Mutational analysis of a nanobody designed against XisI

Target, the bacterial XisI protein: MDSTNNQLNQYRAIIEQTLTDIANYIPQDNEAPHKTLFDRNADSYGVIEVGWDDYHRVHQFIIHVELINGKVWVQADNTDLNVTRELERAGIPKSAIVLGFHSPSVRPFTEYAIA

Starting nanobody (VHH): QVQLVESGGGLVQAGGTLKLSCAASGSKRQFYEMAWYRQAPGKQRELVASILFTNLIEYADSVKGRFTISKDNAENTLYLRMNSLKPEDTAVYYCKATLVRRGEDYDYWGQGTQVTVSS

Computed backbone of the complex, before any changes:
């Protein structure tokens, strides 16, 4: 019980740090910088591109990660990196990661959790 | 075109210290990973130390506590400080830098610098 809450808090901290490191790493336009958007109450974590390309509005998520039922769901990764690999390297085991961008029929053929 | 140039090698007595440098040029992007490898005569090239863009560091067991990897992002330079050198550390030391594009790793290598540790 306390160990489960400690693990979830460890995952939250890893997700926040990893997404921050990635947001700072990937190339960005001064007019449309990358920003983190973290909601621990909903366990929804993102990196968003916000700004302008001349007179066109730029507003989109480039990474979206959720913590659902004790698992880390990679919902979107529109970077040149591999967010899943960086989460693993930061200490989240493969058995705790779900590739949410894959359909349920594809997930059993990966090394990651199905749900 | 990425170019890596190692320097700082040489002859040193056992117990001595050397500092290797690797100057990187030809990339406008920060490297995903930079690393030192070494190859002794008749042996396979082996990892010595690596540092990721997240600043996570790994060392080979044989060098832990004796070697320190660091980088200077402003100067695009990788360092290896080698303390308590042993004859077993004698090798050509290579700098490696990695860029990641569309999920694929692209590795670049320097030409190496000789380190010789005499007993």
């Amino acid at each position: 019980m306390d160990s489960t809450n400690n693990q979830l808090n460890q995952y939250r901290a890893i997700i926040e740090q990893t997404l921050t490191d990635i947001a700072n790493y990937i190339p960005q336009d001064n007019e449309a910088p990358h920003k983190t958007l973290f909601d621990r109450n909903a366990d929804s974590y993102g990196v968003i591109e916000v700004g302008w390309d001349d007179y066109h509005r730029v507003h989109q998520f480039i990474i979206h990660v959720e913590l659902i039922n004790g698992k880390v769901w990679v919902q979107a990764d529109n970077t040149d990196l591999n967010v899943t690999r960086e989460l693993e390297r930061a200490g989240i085991p493969k058995s705790a990661i779900v590739l949410g961008f894959h359909s349920p029929s594809v997930r059993p053929f990966t090394e990651y959790a199905i749900a | 075109q990425v170019q890596l140039v190692e320097s700082g090698g040489g002859l040193v007595q056992a117990g001595g210290t050397l500092k290797l440098s690797c100057a990187a040029s030809g990339s406008k992007r920060q490297f995903y990973e930079m690393a030192w490898y070494r190859q002794a005569p008749g042996k396979q090239r082996e990892l010595v130390a690596s540092i990721l863009f997240t600043n996570l560091i790994e060392y080979a067991d044989s060098v832990k506590g004796r070697f320190t990897i660091s980088k200077d992002n402003a100067e695009n330079t990788l360092y290896l400080r080698m303390n308590s050198l042993k004859p077993e550390d004698t090798a050509v030391y290579y700098c490696k830098a990695t860029l990641v594009r569309r999920g694929e790793d692209y590795d670049y290598w320097g030409q190496g610098t000789q380190v010789t540790v005499s007993s």

The site on the target comprised helical residues (Asp21, Ile22, Tyr25, Arg85, Glu86 and Arg89), the strand residue Asp77, and loop residues (Pro27, Thr79, Asp80 and Leu81). Numbering runs sequentially along each chain and follows no antibody scheme. All structures and changes in binding described here were computed, and none was measured. Every mutation was made in the nanobody, and each mutant was compared with the parent sequence, the best design up to that point.

1. The first mutant changed Leu52 to Asp in CDR2, and Val100 to Ala and Arg102 to His in CDR3. Leu52 had rested against target Arg89, Val100 against Leu81, and the Arg102 backbone had hydrogen-bonded to Asp80. These mutations were predicted to make the nanobody bind far worse. No reliable pose emerged; reduced nonpolar contact may have contributed.

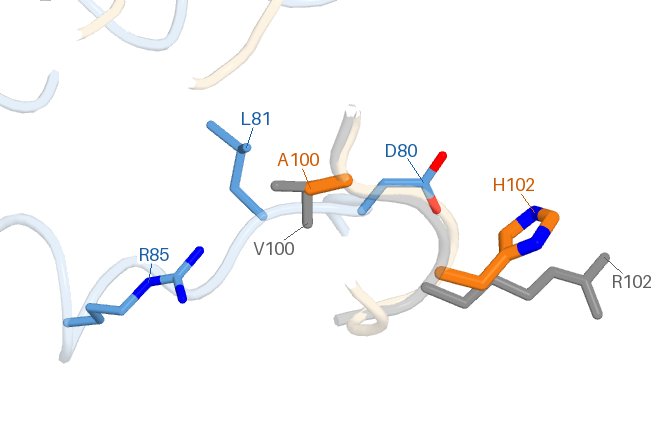
Val100 to Ala and Arg102 to His, overlaid on the parent pose near target Asp80, Leu81 and Arg85, with old side chains gray, new ones orange and target residues blue. Dashes in these pictures mark polar contacts in a single prediction; a bond that most other predictions lack is treated as absent in the text.

2. Arg29 to Leu and Tyr32 to Phe, both in CDR1, accompanied Arg102 to Tyr. Arg29 had touched target Pro27, while Tyr32 had lain against Leu81 and hydrogen-bonded to Arg85, Glu86 and Arg89. The nanobody bearing these mutations was expected to engage the target far less tightly than its parent. Its placement was uncertain, plausibly because phenylalanine lacks the hydroxyl that suits this charged patch.

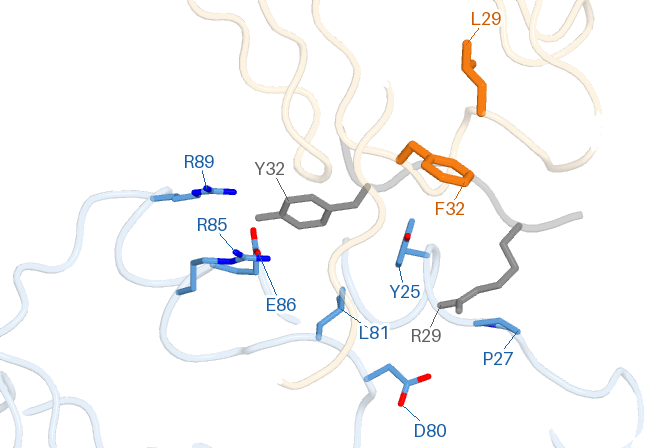
Tyr32 to Phe and Arg29 to Leu, overlaid near target Pro27, Arg85, Glu86 and Arg89.

3. Arg29 to Lys was combined with Phe53 to Gly and Val100 to Gly. Phe53, in CDR2, had nestled among target Asp21, Ile22, Tyr25, Leu81 and Glu86. According to the model, binding decreased sharply, and no dependable complex formed. The glycines probably stripped away nonpolar packing and loosened their loops.

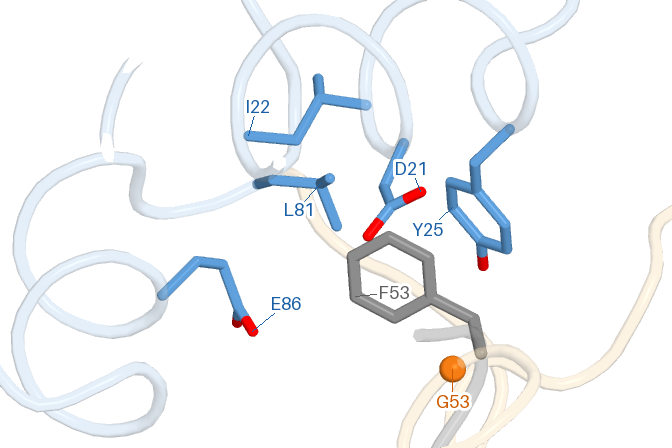
Phe53 to Gly, overlaid near target Ile22, Tyr25 and Leu81.

4. CDR3 received Val100 to Thr, Arg101 to Ile and Gly103 to Lys. Val100 had contacted target Leu81, Arg101 had grazed Asp80, and Gly103 had shared a backbone hydrogen bond with Asp80. Predicted binding moved upward, and this mutant became the parent sequence. The earlier contacts persisted, while Lys103 added a salt bridge to target Asp77 and hydrogen bonds to the backbone of Asp77, Thr79 and Leu81. Nanobody Arg29 also gained a salt bridge to Asp80. An amine seems well suited to this oxygen-rich site, although the lysine was not tested alone.

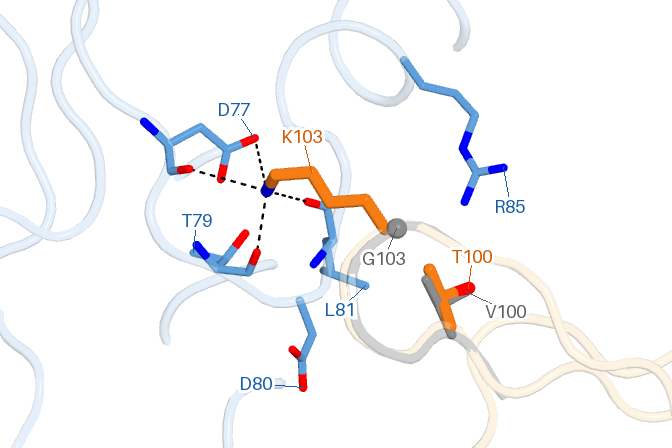
Gly103 to Lys and Val100 to Thr beside target Asp77, Thr79, Asp80 and Leu81.

5. Gln30 to Arg was joined by the reversions Ile101 to Arg and Lys103 to Gly. Gln30 had lain against target Tyr25, hydrogen-bonding to it through its own backbone, and Lys103 had paired with Asp77. The prediction was reduced binding. Arg30 added a hydrogen bond to the backbone of target Asn24, but the lysine's side-chain contacts and the bridge from nanobody Arg29 to Asp80 disappeared. Those losses probably outweighed the gain.

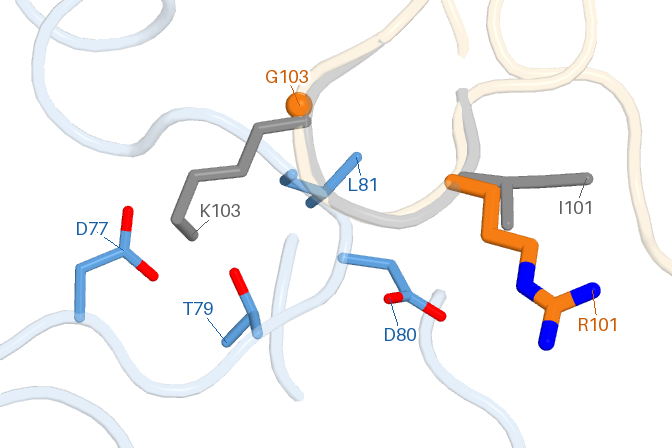
Lys103 to Gly and Ile101 to Arg beside target Asp77, Thr79, Asp80 and Leu81.

6. The next mutant carried Arg29 to Lys, Gln30 to Pro and Leu56 to Ala. Arg29 had paired with target Asp80 and Gln30 with Tyr25, whereas Leu56, in CDR2, had no lasting contact. The mutations were predicted to make the nanobody bind better, and all were carried forward. Lys29 preserved the salt bridge, and Pro30 retained the Tyr25 contacts while also reaching target Pro27, though nanobody Tyr32 lost its hydrogen bond to Arg85. Proline may have stiffened CDR1 while supplying nonpolar surface to the neighbouring rings.

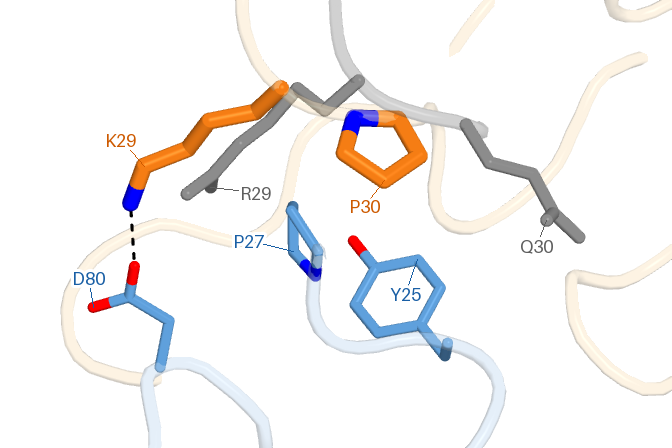
Gln30 to Pro and Arg29 to Lys beside target Tyr25, Pro27 and Asp80.

7. Phe31 to Ile, Leu52 to Ser and Arg102 to Glu followed. Phe31 had only brushed target Tyr25, as Leu52 by then did Arg89, and Arg102 had bonded to Asp80 through its backbone. The resulting nanobody was expected to engage the target more tightly, and it became the parent sequence. Ile31 and Glu102 kept their predecessors' contacts, while Ser52 made no stable one. The contacts did not explain the improvement.

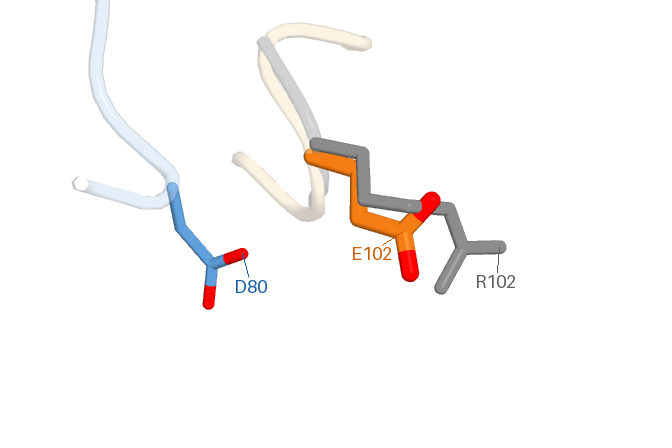
Arg102 to Glu beside target Asp80.

8. Pro30 to Phe, Tyr32 to Asp and Thr54 to His were introduced together. Pro30 had touched target Tyr25 and Pro27, Tyr32 had hydrogen-bonded to Glu86 and Arg89, and Thr54, in CDR2, had rested on Asp21. In the model, binding decreased greatly and the pose was unreliable. Aspartate probably could not replace the ring against target Leu81, and might have been repelled by Glu86.

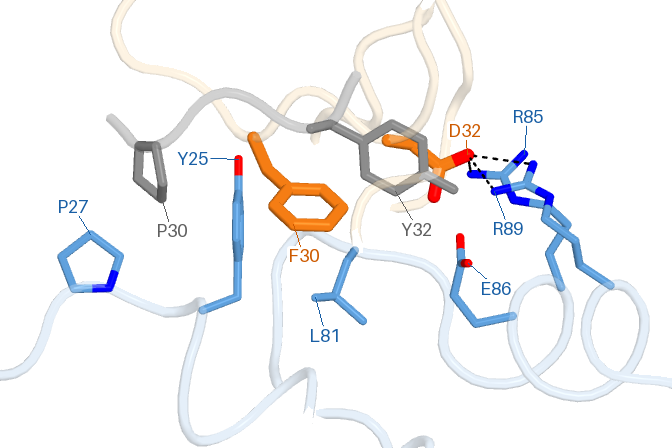
Tyr32 to Asp and Pro30 to Phe near target Tyr25, Pro27, Glu86 and Arg89.

9. This mutant combined Ile31 to Asp, Phe53 to Trp and Ile101 to Val. The isoleucines had only skimmed target Tyr25 and Asp80, respectively, whereas Phe53 had packed among Ile22, Tyr25 and Leu81. Predicted binding turned steeply downward, with no convincing pose. Tryptophan may have been too bulky for a space that fitted phenylalanine.

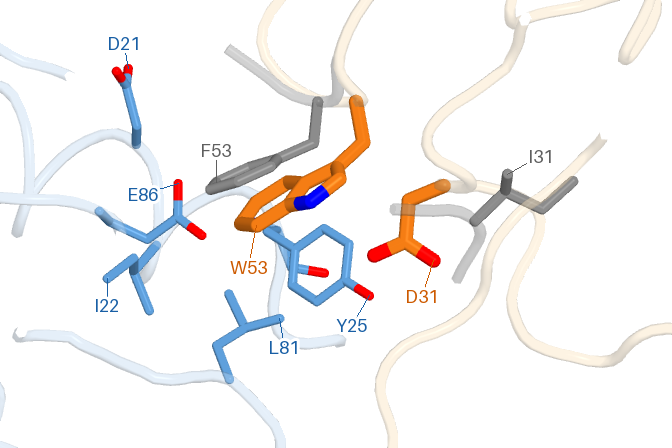
Phe53 to Trp and Ile31 to Asp, overlaid near target Ile22, Tyr25 and Leu81.

10. Phe53 to Leu and Thr54 to Asn altered the residues adjoining target Asp21, while Lys103 to Tyr replaced the partner of Asp77. The prediction was greatly reduced binding, and the nanobody could not be placed with confidence. Tyrosine cannot form the lysine's salt bridge, and leucine probably filled the aromatic site less well.

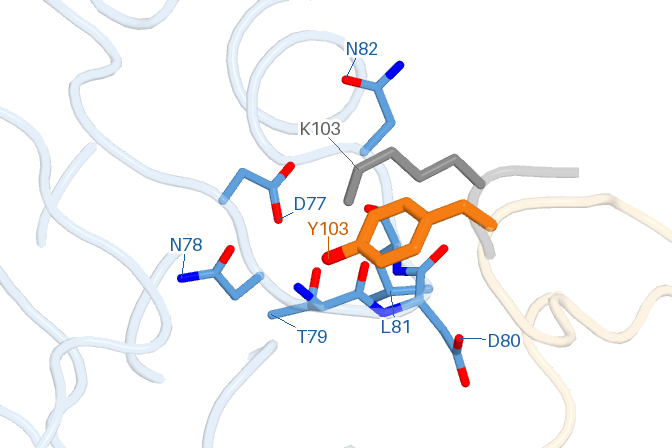
Lys103 to Tyr, overlaid near target Asp77, Thr79, Asp80 and Leu81.

11. Phe53 to Ser was tested with Glu102 to Thr and Asp105 to Ser. Phe53 had lain between the target helices, the Glu102 backbone had bonded to Asp80, and Asp105, in CDR3, had formed a salt bridge with Arg85. These mutations were predicted to make the nanobody bind much worse. No credible pose remained, perhaps because the serines supplied neither nonpolar bulk nor charge.

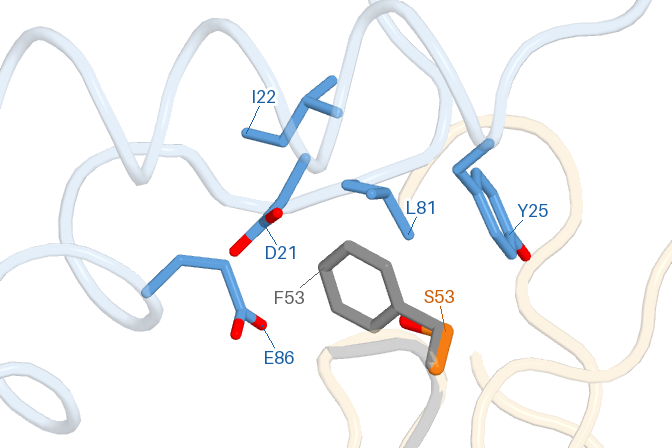
Phe53 to Ser, overlaid near target Asp21, Ile22, Tyr25 and Leu81.

12. Tyr32 to Phe recurred, now with Ile101 to Leu and Asp105 to Trp. Tyr32 had bonded to target Glu86 and Arg89, Ile101 had grazed Asp80, and Asp105 had paired with Arg85. This nanobody was expected to engage the target far less tightly than its parent, and its position was unresolved. Removing both the hydroxyl and the carboxylate probably left this charged helix without polar partners.

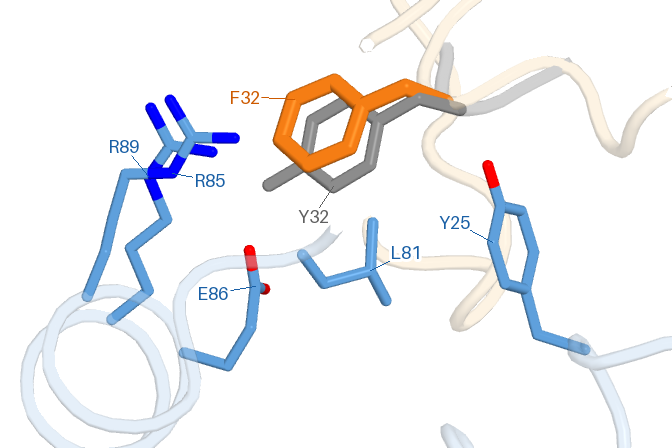
Tyr32 to Phe, overlaid near target Leu81, Arg85, Glu86 and Arg89.

13. Ile31 to Thr and Ile101 to Val changed marginal contacts with target Tyr25 and Asp80, and Lys103 to Arg changed the residue bonded to Asp77, Thr79 and Leu81. According to the model, binding decreased sharply. The pose survived, and Arg103 kept the Asp77 salt bridge but lost the hydrogen bond to the Thr79 backbone. The broad guanidinium group may have fitted less well than a compact amine, although this small difference did not clearly explain so large a fall.

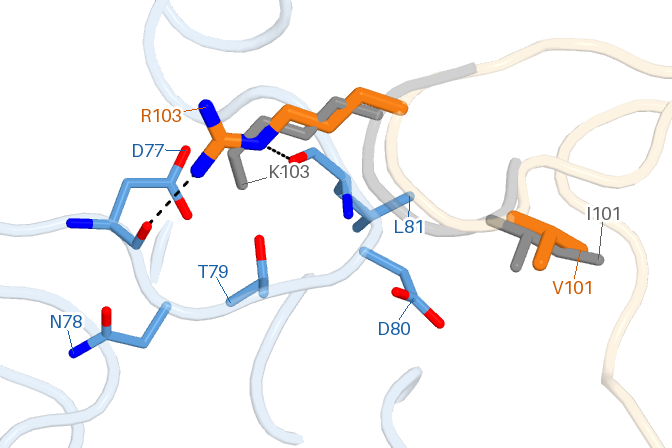
Lys103 to Arg and Ile101 to Val beside target Asp77, Thr79, Asp80 and Leu81.

14. Lys29 to Tyr and Asp105 to Gln replaced the salt-bridge partners of target Asp80 and Arg85, and Phe53 to Leu replaced the ring beside Tyr25. Predicted binding went far downward, without a trustworthy pose. The loss of charge pairing probably compounded poorer packing at position 53.

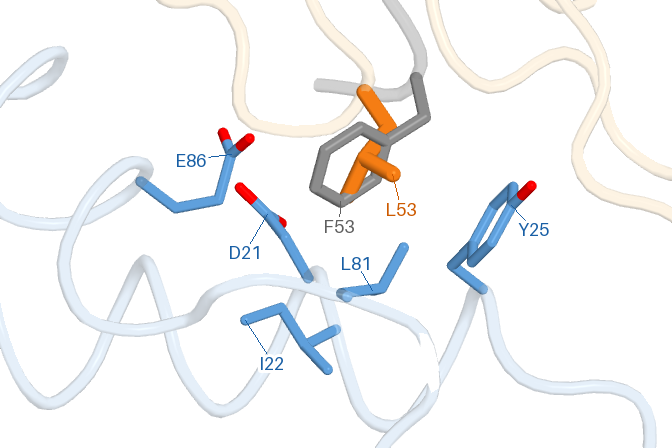
Phe53 to Leu beside target Ile22, Tyr25 and Leu81.

15. Pro30 to Val, Thr54 to His and Lys103 to Asn involved all three CDRs, at residues that had contacted target Tyr25 and Pro27, Asp21, and Asp77, respectively. The prediction was much weaker binding, with no well-defined complex. Asparagine, short and neutral, probably could not reproduce the lysine's interactions, and valine may have relaxed CDR1.

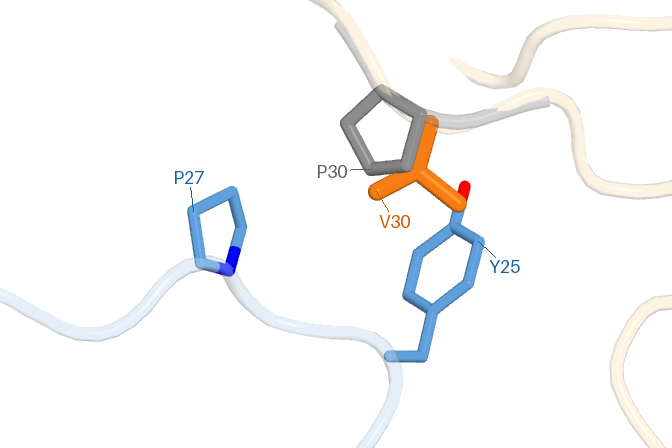
Pro30 to Val, overlaid near target Tyr25 and Pro27.

16. Ile31 to Asp accompanied Tyr32 to Ile and Phe53 to Ser. Ile31 had brushed target Tyr25, and both aromatic residues had pressed against Leu81 and Glu86. The mutations were predicted to make the nanobody bind far worse. No reliable placement was found, consistent with removing the rings that covered the middle of the site.

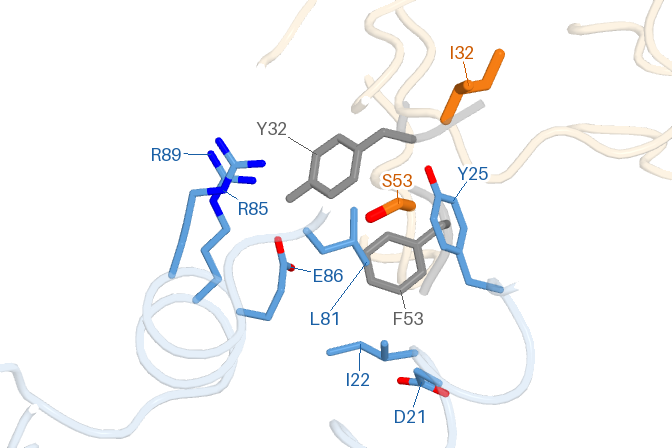
Phe53 to Ser and Tyr32 to Ile, overlaid near target Tyr25, Leu81, Glu86 and Arg89.

17. Lys29 to Leu, Pro30 to Asp and Glu102 to Ser were combined. Lys29 and the Glu102 backbone had both bonded to target Asp80, and Pro30 had rested on Tyr25 and Pro27. The nanobody bearing them was expected to engage the target far less tightly, and its pose was doubtful. Exchanging a positive charge for a neighbouring negative one probably disfavoured the approach to Asp80.

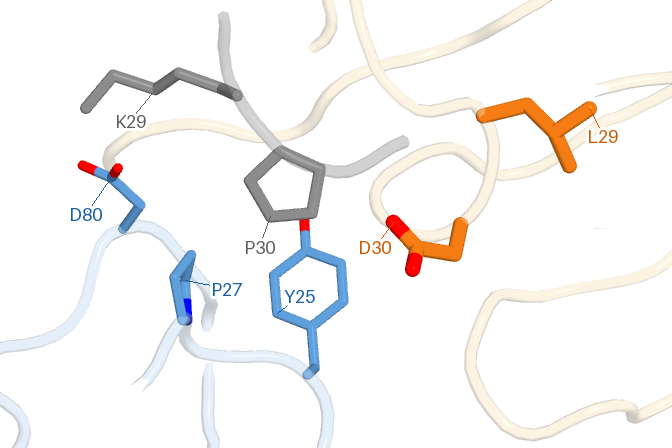
Pro30 to Asp and Lys29 to Leu, overlaid near target Tyr25, Pro27 and Asp80.

The best design was mutant 7, which also carried the mutations of mutants 4 and 6. It had a confidently modelled interface and was predicted to bind far better than the starting nanobody.

Final sequence: QVQLVESGGGLVQAGGTLKLSCAASGSKKPIYEMAWYRQAPGKQRELVASISFTNAIEYADSVKGRFTISKDNAENTLYLRMNSLKPEDTAVYYCKATLTIEKEDYDYWGQGTQVTVSS

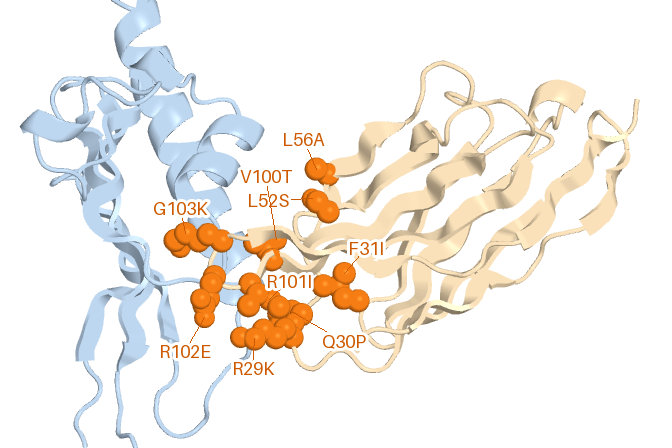
The final complex, with the target pale blue, the nanobody pale orange and side chains differing from the start as orange spheres.

Because mutations were always tested together, the preferences at individual positions remained inferences. The predictions favoured an aromatic core on the nanobody, with Phe53 against target Ile22, Tyr25 and Leu81, and Tyr32 offering its ring to Leu81 and its hydroxyl to Glu86 and Arg89. Around it they favoured complementary charges: Lys103 for target Asp77 and the adjacent backbone, a basic residue at position 29 for Asp80, and Asp105 for Arg85. Compact residues completed the interface, with Pro30 on target Tyr25 and Pro27, Thr54 on Asp21 and Thr100 on Leu81. Position 102 bonded through its backbone and accepted either charge.

The predictions argued against making Phe53 smaller or larger, removing the Tyr32 hydroxyl, neutralising the salt bridges, or replacing Lys103, even with arginine.